Shaping a nanobody against a PemK/MazF family toxin

How does a protein grip a surface where strand backbone, greasy side chains and charged groups lie side by side? Each asks for a different partner, and burying a polar group costs it the company of water. That is the problem posed by this site on a type II toxin-antitoxin system PemK/MazF family toxin from Neglectibacter timonensis.

Our target: MIDVTIQTGDMYWCDLGAGGDSDKIRKMRPVIVVKCEQNSTLAHVVPLTGNPHKPRNLRHITIMGYGLHKPSTTLIEQVCLVEKASLNGRIGSIRGTEELEQILTCLAQYFSPDAA

Our starting binder, a 121-residue nanobody: QVQLVESGGGSVQAGGSLRLSCAASGYTSSIDFMAWFRQAPGKGDERVAVIILSSGITNYADSVKGRFTISQDNAKNTVYLQMNSLKPEDTALYYCASEQLLDDGSYLFNWGQGTQVTVSS

Backbone model:
Amino acid sequence: MIDVTIQTGDMYWCDLGAGGDSDKIRKMRPVIVVKCEQNSTLAHVVPLTGNPHKPRNLRHITIMGYGLHKPSTTLIEQVCLVEKASLNGRIGSIRGTEELEQILTCLAQYFSPDAA
Amino acid sequence: QVQLVESGGGSVQAGGSLRLSCAASGYTSSIDFMAWFRQAPGKGDERVAVIILSSGITNYADSVKGRFTISQDNAKNTVYLQMNSLKPEDTALYYCASEQLLDDGSYLFNWGQGTQVTVSS
């Protein structure tokens, strides 16, 4: 839907492009929107994985439910900008949940200078 | 490469039933989930049912819960959508999708062409 308000905590399938020889085969990844301004064509997202990544010193948060049909783990260190147009299918939302607060806290800590 | 072929669509009166089939071919052993979607005129896509092929666990949209049942036949690489107590608002193009979880944690989606379901009052 073109006229959809995207908010922090909303989850979408993010279209990564062709996954094969046909436009009917798409590479997709679930993402959580962590920052989005209405007057921009871009959104900051944290990708989710169904295959647990083994980060050395990061605390990954796993989300289950909210429209996800598989436990999905946040990849905080892979936060990135995407075109809003690539957000291609709403999954659900964790807006207003403790999971979102934890994700945002971990994201802020990830970018904090190392206090060493 | 996975190919998906839907069948079983048609016209039915309200209160009736239809059974849709989605046959998968190609690298079917790598598919993790299969799902049924529908697109009604003037509306966006709705995922109505999903099945996790390894466990048989299912999930349904609230709009069809209790009326639609997704199931699988592992021997034939086929999933079905049994649609009961059909309503005019169930009129849509129904299509299936395969979802393969890749090693990098993303998914490979493949979509069928769809089969039309028309429910008249």

All structures and outcomes here are computed predictions about the interface, not measurements. Numbering runs sequentially along each chain, without an antibody scheme. At the outset, the binder's third loop, CDR3, lies along target residues Ile25 to Pro30, while several other binder residues meet target His69. Every step mutates the binder, beginning from the best design so far.

Q: Take asparagine in place of Ser106 and valine in place of Phe109. Ser106 touches target Lys27 and Arg29; Phe109 rests on target Trp13 and Met28 and pairs its backbone with Arg26. Is that positive, negative or null for predicted affinity?

A: Negative, most likely, so we keep the starting design. The variant cannot be placed reliably. Valine may be too small to replace the ring, but either mutation could be responsible.

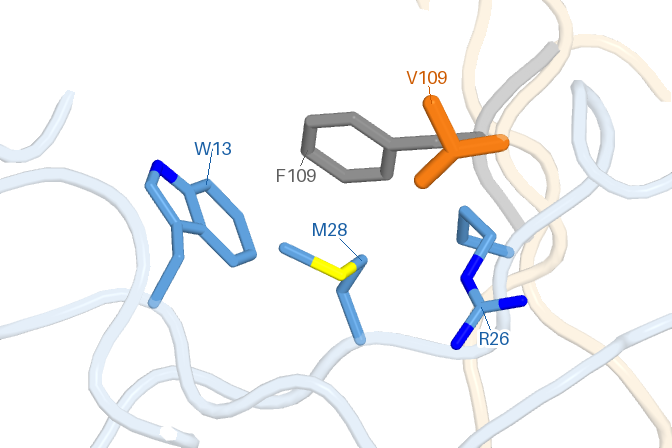
Valine (orange) in place of Phe109 (gray), overlaid on the earlier pose, with target Trp13, Arg26 and Met28 (blue). Dashes in these pictures mark polar contacts in a single prediction; the text counts only contacts that most of the models share.

Q: Consider glutamine in place of Asp104 and valine in place of Tyr107. Asp104 forms salt bridges with target Lys27 and Arg29; Tyr107 contacts target Trp13 and Pro30 and pairs backbones with Met28. How would you rate this for modelled binding?

A: Harmful, most likely, and neither stays. No dependable pose emerges, though losing a charge and an aromatic ring offers two plausible causes.

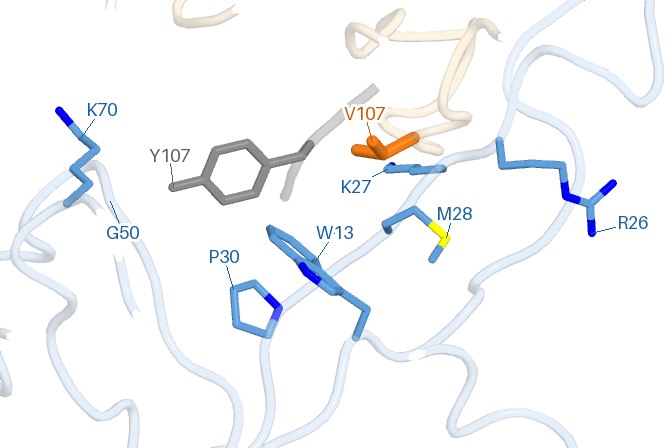
Valine in place of Tyr107, overlaid on the earlier pose, near target Trp13, Met28 and Pro30.

Q: Binder Phe33 touches target His69, and binder Leu101 touches target Gly50 and Lys70. True or false: tyrosine in place of Phe33, with glutamate in place of Leu101, would boost predicted affinity?

A: True, predicted affinity goes up, and both carry forward. Tyr33 still meets His69, while Glu101 forms a salt bridge with Lys70; binder Leu108 loses touch with target Ile25. The charge pair may explain the gain, though neither mutation is tested alone.

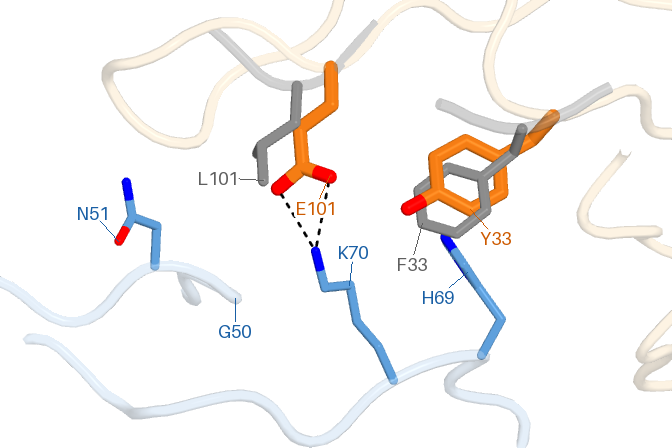
Glutamate in place of Leu101 and tyrosine in place of Phe33, with target Gly50, Asn51, His69 and Lys70.

Q: Binder Glu101 now pairs with target Lys70, and binder Phe109 lies against target Trp13 and Met28. Does leucine in place of Glu101, with histidine in place of Phe109, make a better or a worse binder?

A: A far worse binder, by prediction, and both are dropped. Its position is uncertain, but removing the charge and putting a polar ring on a greasy patch could each hurt.

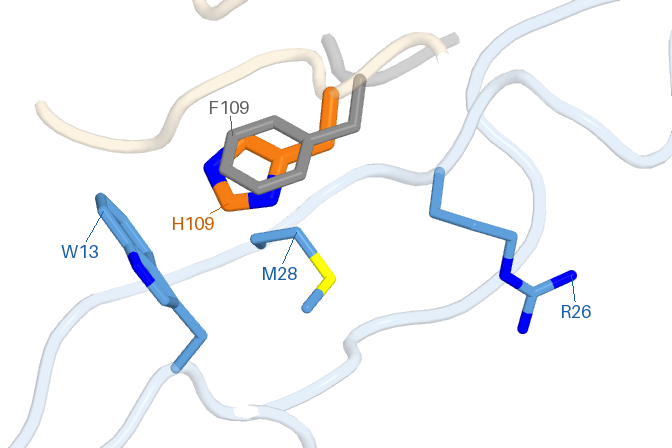
Histidine in place of Phe109, with target Trp13, Arg26 and Met28.

Q: Binder Gln100 has no consistent contact with the target. Does tryptophan in place of Gln100 make the association less stable?

A: Yes, the predicted association becomes much less stable, so glutamine remains. There is no trustworthy pose, and contacts do not explain the loss.

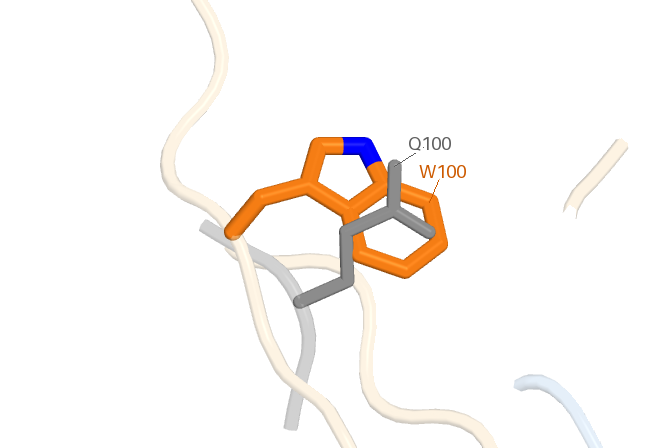
Tryptophan in place of Gln100, with no target residue near enough to draw.

Q: Binder Asp104 pairs with target Lys27 and makes a backbone hydrogen bond to Arg29; binder Phe109 covers target Trp13 and Met28. In the model, does glutamine in place of Asp104, with isoleucine in place of Phe109, tighten or loosen the complex?

A: It loosens the modelled complex greatly, and we keep neither. The new contacts are unresolved. Glutamine cannot form a salt bridge, and branched isoleucine may fit poorly where a flat ring sat.

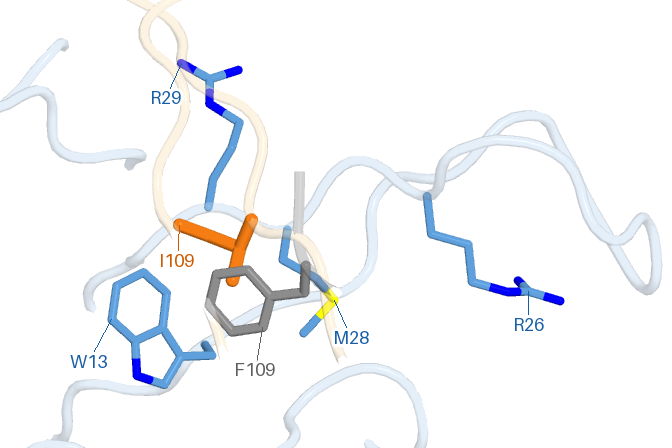
Isoleucine in place of Phe109, with target Trp13, Arg26, Met28 and Arg29.

Q: Try leucine in place of Glu101, the partner of target Lys70, and methionine in place of Phe109, the neighbor of target Trp13 and Met28. Positive, negative or null for predicted affinity?

A: Negative, most likely; the best design so far stands. Met109 retains those contacts, but Leu101 touches Lys70 without a salt bridge. Binder Leu108 regains target Ile25, while binder Trp111 loses its backbone bond with target Lys24. The lost polar interactions may contribute, as may the missing ring.

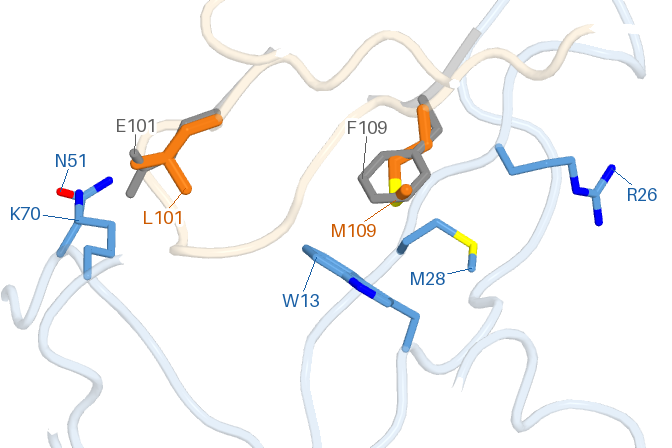
Methionine in place of Phe109 and leucine in place of Glu101, near target Trp13, Met28 and Lys70.

Q: Binder Asp103 only grazes target Asn51. How would you rate glycine in place of Asp103 for modelled binding?

A: Beneficial, most likely, and we keep it. Gly103 makes no lasting contact, but binder Leu108 settles against target Ile25 again. Glycine permits backbone angles that other residues resist, which may let CDR3 sit more comfortably.

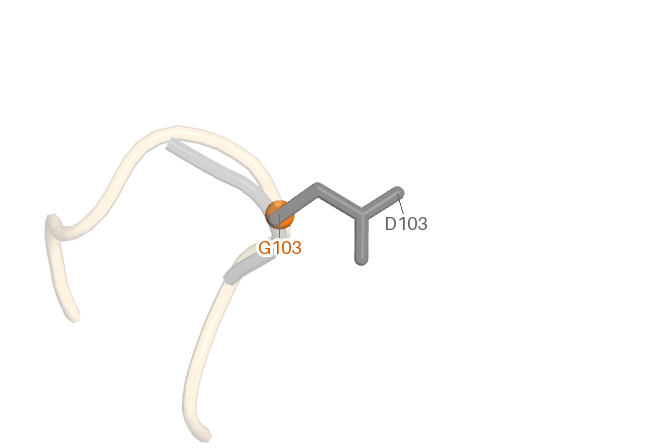
Glycine in place of Asp103, with no target residue near enough to draw.

Q: Binder Glu99 now just brushes target Trp13, and binder Gln100 has no regular partner on the target. True or false: phenylalanine in place of Glu99, with tryptophan in place of Gln100, would boost predicted affinity?

A: True, predicted affinity rises, and both join the best design so far. Phe99 lies against Trp13, binder Tyr107 gains packing and a hydrogen bond with target His69, and binder Leu102 meets target Lys27. A ring plausibly suits Trp13 better than a carboxylate does. Trp100 makes no consistent contact and was damaging alone, so its effect may depend on Phe99, Gly103 or both.

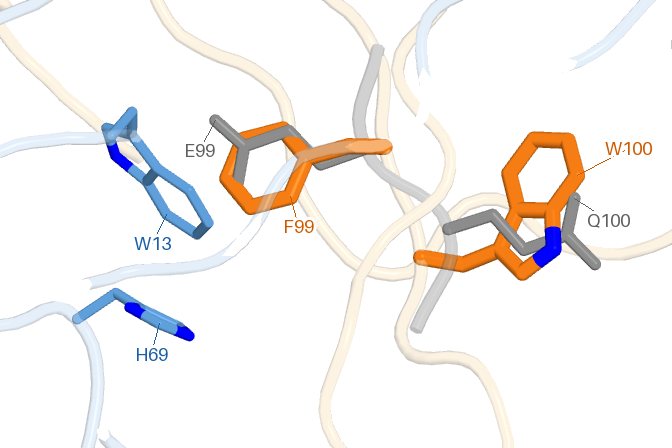
Phenylalanine in place of Glu99 and tryptophan in place of Gln100, with target Trp13 and His69.

Q: Binder Thr28, in CDR1, has no lasting target contact; binder Asn59, in CDR2, hydrogen-bonds to the backbone of target Leu68. Does isoleucine in place of each make a better or a worse binder?

A: A better binder, by prediction, and both stay. Ile59 rests on target Gly67 and His69, while binder Val50 loses contact with His69. Nonpolar packing may outweigh the former hydrogen bond. Ile28 finds no regular partner, though we cannot exclude a contribution.

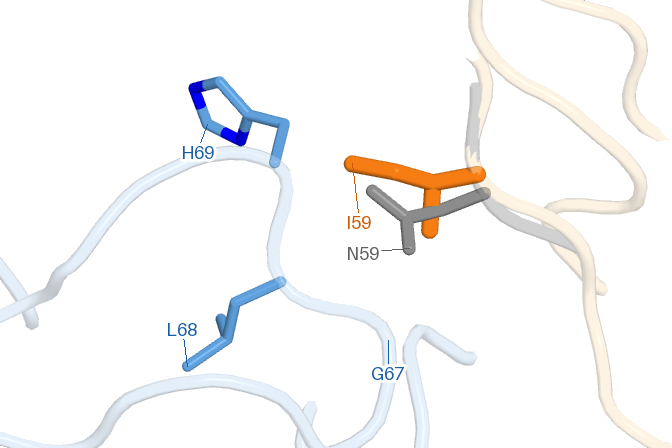
Isoleucine in place of Asn59, with target Gly67, Leu68 and His69.

Q: Binder Tyr33 leans on target His69, and binder Leu108 on target Gly19 and Ile25. Does glutamine in place of Tyr33, with glutamate in place of Leu108, make the association less stable?

A: Yes, far less stable in the model, so both are discarded. Gln33 keeps His69 and even adds a hydrogen bond, but Glu108 retains only Ile25, and binder Trp111 loses target Met28. Placing a charge against a nonpolar side chain may be costly, as may giving up the tyrosine ring.

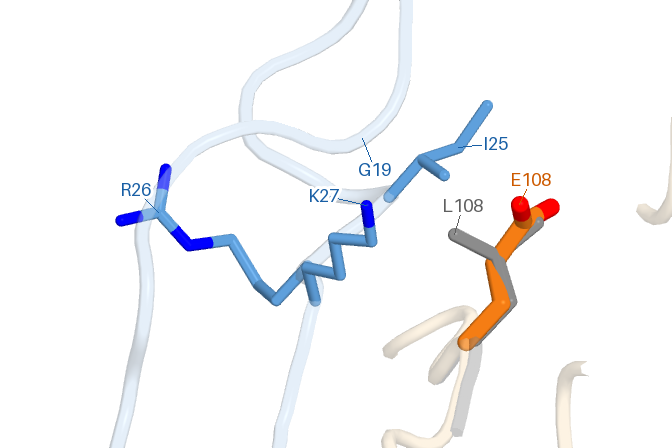
Glutamate in place of Leu108, with target Gly19, Ile25, Arg26 and Lys27.

Q: Binder Phe109 contacts target Trp13 and Met28 and pairs backbones with Arg26. Does methionine in place of Phe109, on its own, tighten or loosen the modelled complex?

A: It loosens the modelled complex sharply, and phenylalanine stays. Met109 holds Met28 and the backbone bond but loses Trp13. Elsewhere, contacts form with target Lys27 and Arg29, while others with target His69, Asn88 and Arg90 disappear. The ring may therefore help seat the wider interface.

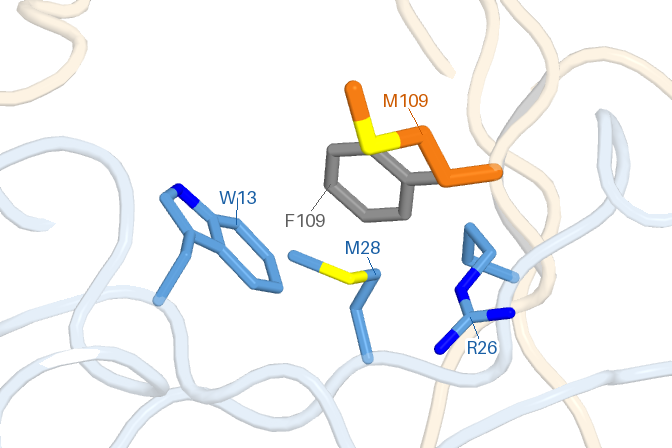
Methionine in place of Phe109, with target Trp13, Arg26 and Met28.

Q: Binder Phe99 and Phe109 both touch target Trp13, and Phe109 also meets target Met28. Is valine in place of Phe99, with histidine in place of Phe109, positive, negative or null for predicted affinity?

A: Strongly negative, most likely, and neither is kept. Val99 no longer reaches Trp13. His109 preserves the old contacts, and its binder neighbors gain others with target Ile25 and Lys27. Lost packing at 99 or greater polarity at 109 could explain the fall.

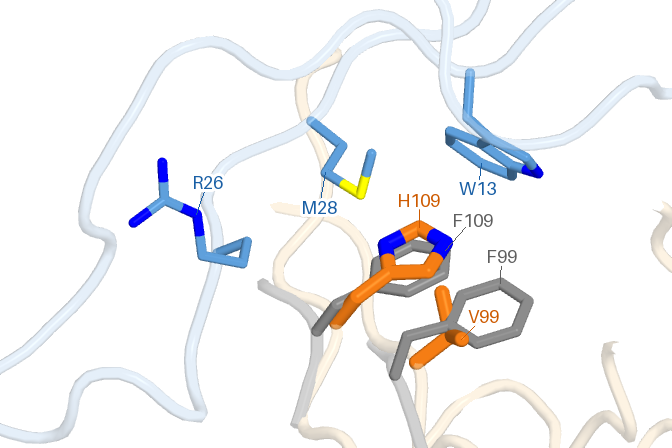
Histidine in place of Phe109 and valine in place of Phe99, with target Trp13, Arg26 and Met28.

Q: Suppose we put valine in place of Tyr33, which meets target His69, and asparagine in place of Phe109, which meets target Trp13 and Met28. How would you rate that for modelled binding?

A: Very harmful, most likely, so we set both aside. The model finds no convincing placement. Shrinking two aromatic side chains probably sacrifices packing, in shares we cannot separate.

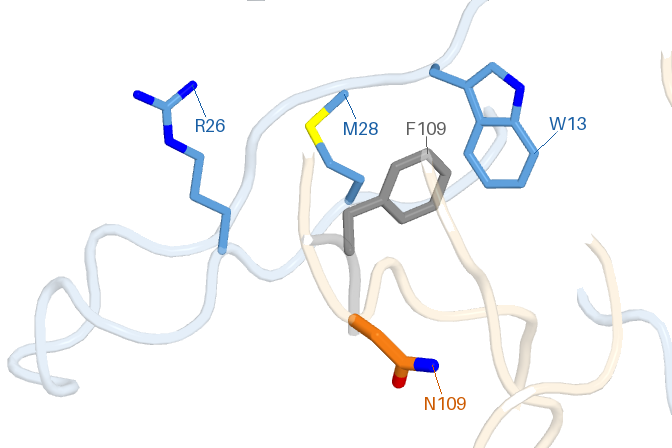
Asparagine in place of Phe109, with target Trp13, Arg26 and Met28.

Q: Binder Ile52 skims target His69, and binder Phe99 rests on target Trp13. Does proline in place of Ile52, with tyrosine in place of Phe99, make a better or a worse binder?

A: Neither; predicted binding stays comparable, and the best design so far is unchanged. Pro52 has no consistent contact, while Tyr99 keeps Trp13 and both touches and hydrogen-bonds to His69. The new bond may merely repay the cost of shedding water, or the mutations may offset each other.

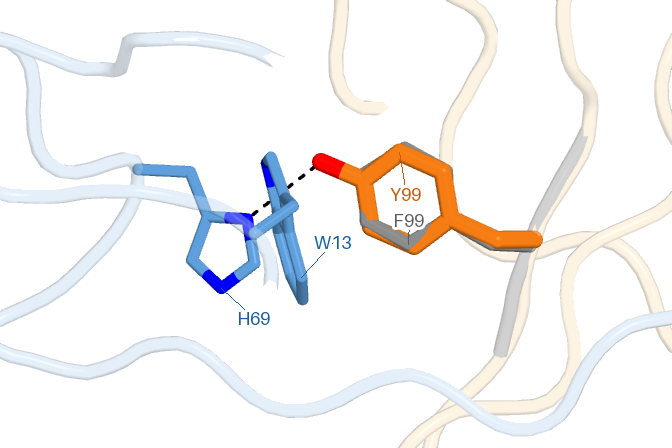
Tyrosine in place of Phe99, with target Trp13 and His69.

Q: Does leucine in place of Phe109, the ring against target Trp13 and Met28, make the association less stable?

A: Yes, the computed association becomes much less stable, and leucine is dropped. With no reliable pose, we can only infer that being greasy is insufficient here and that the ring's size and flatness matter.

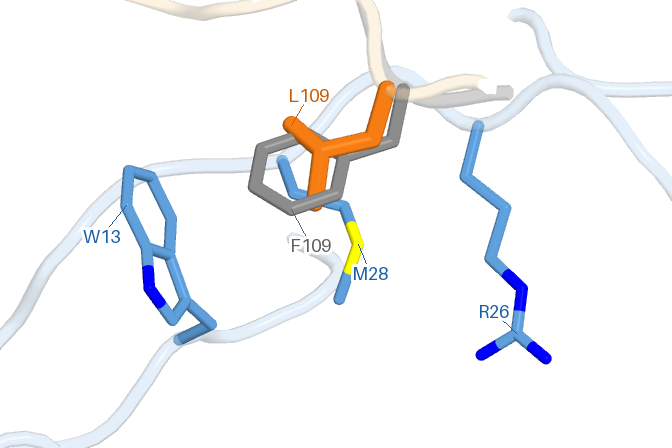
Leucine in place of Phe109, with target Trp13, Arg26 and Met28.

The best design overall comes from the tenth step and carries Ile28, Tyr33, Ile59, Phe99, Trp100, Glu101 and Gly103. It is predicted to bind far better than the start, and its interface is modelled with confidence.

Its sequence: QVQLVESGGGSVQAGGSLRLSCAASGYISSIDYMAWFRQAPGKGDERVAVIILSSGITIYADSVKGRFTISQDNAKNTVYLQMNSLKPEDTALYYCASFWELGDGSYLFNWGQGTQVTVSS

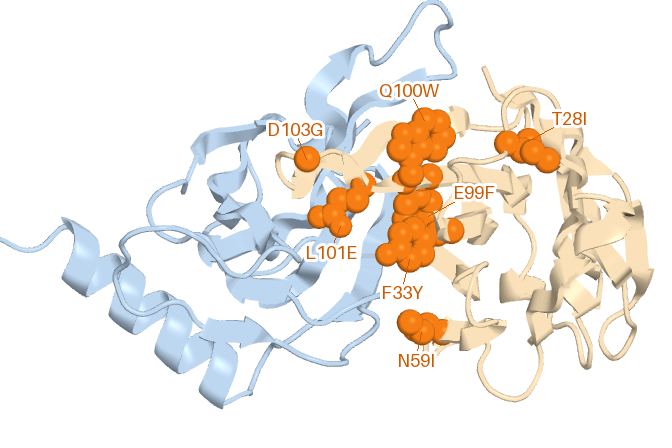
The whole final complex, with the target pale blue, the binder pale orange and side chains that differ from the start as orange spheres.

So what does this target want? The predictions favor a binder that pairs its backbone with the target's, through binder Tyr107, Phe109 and Trp111 opposite target Met28, Arg26 and Lys24, and binder Asp45 and Arg47 opposite target Arg90. They also favor aromatic rings around target Trp13, supplied by binder Phe37, Phe99, Tyr107 and Phe109. The case for phenylalanine at 109 is firmest, since methionine and leucine each do great predicted harm alone. Glycine at 103 helps by itself, apparently indirectly.

Paired mutations give more tentative support to an acid at binder position 101 facing target Lys70, a nonpolar side chain at 108 against target Ile25, and an aromatic at 33 with isoleucine at 59 beside target His69. The predictions discourage shrinking the interface rings, putting charge on the greasy patch, and counting on an extra hydrogen bond to make up for lost packing.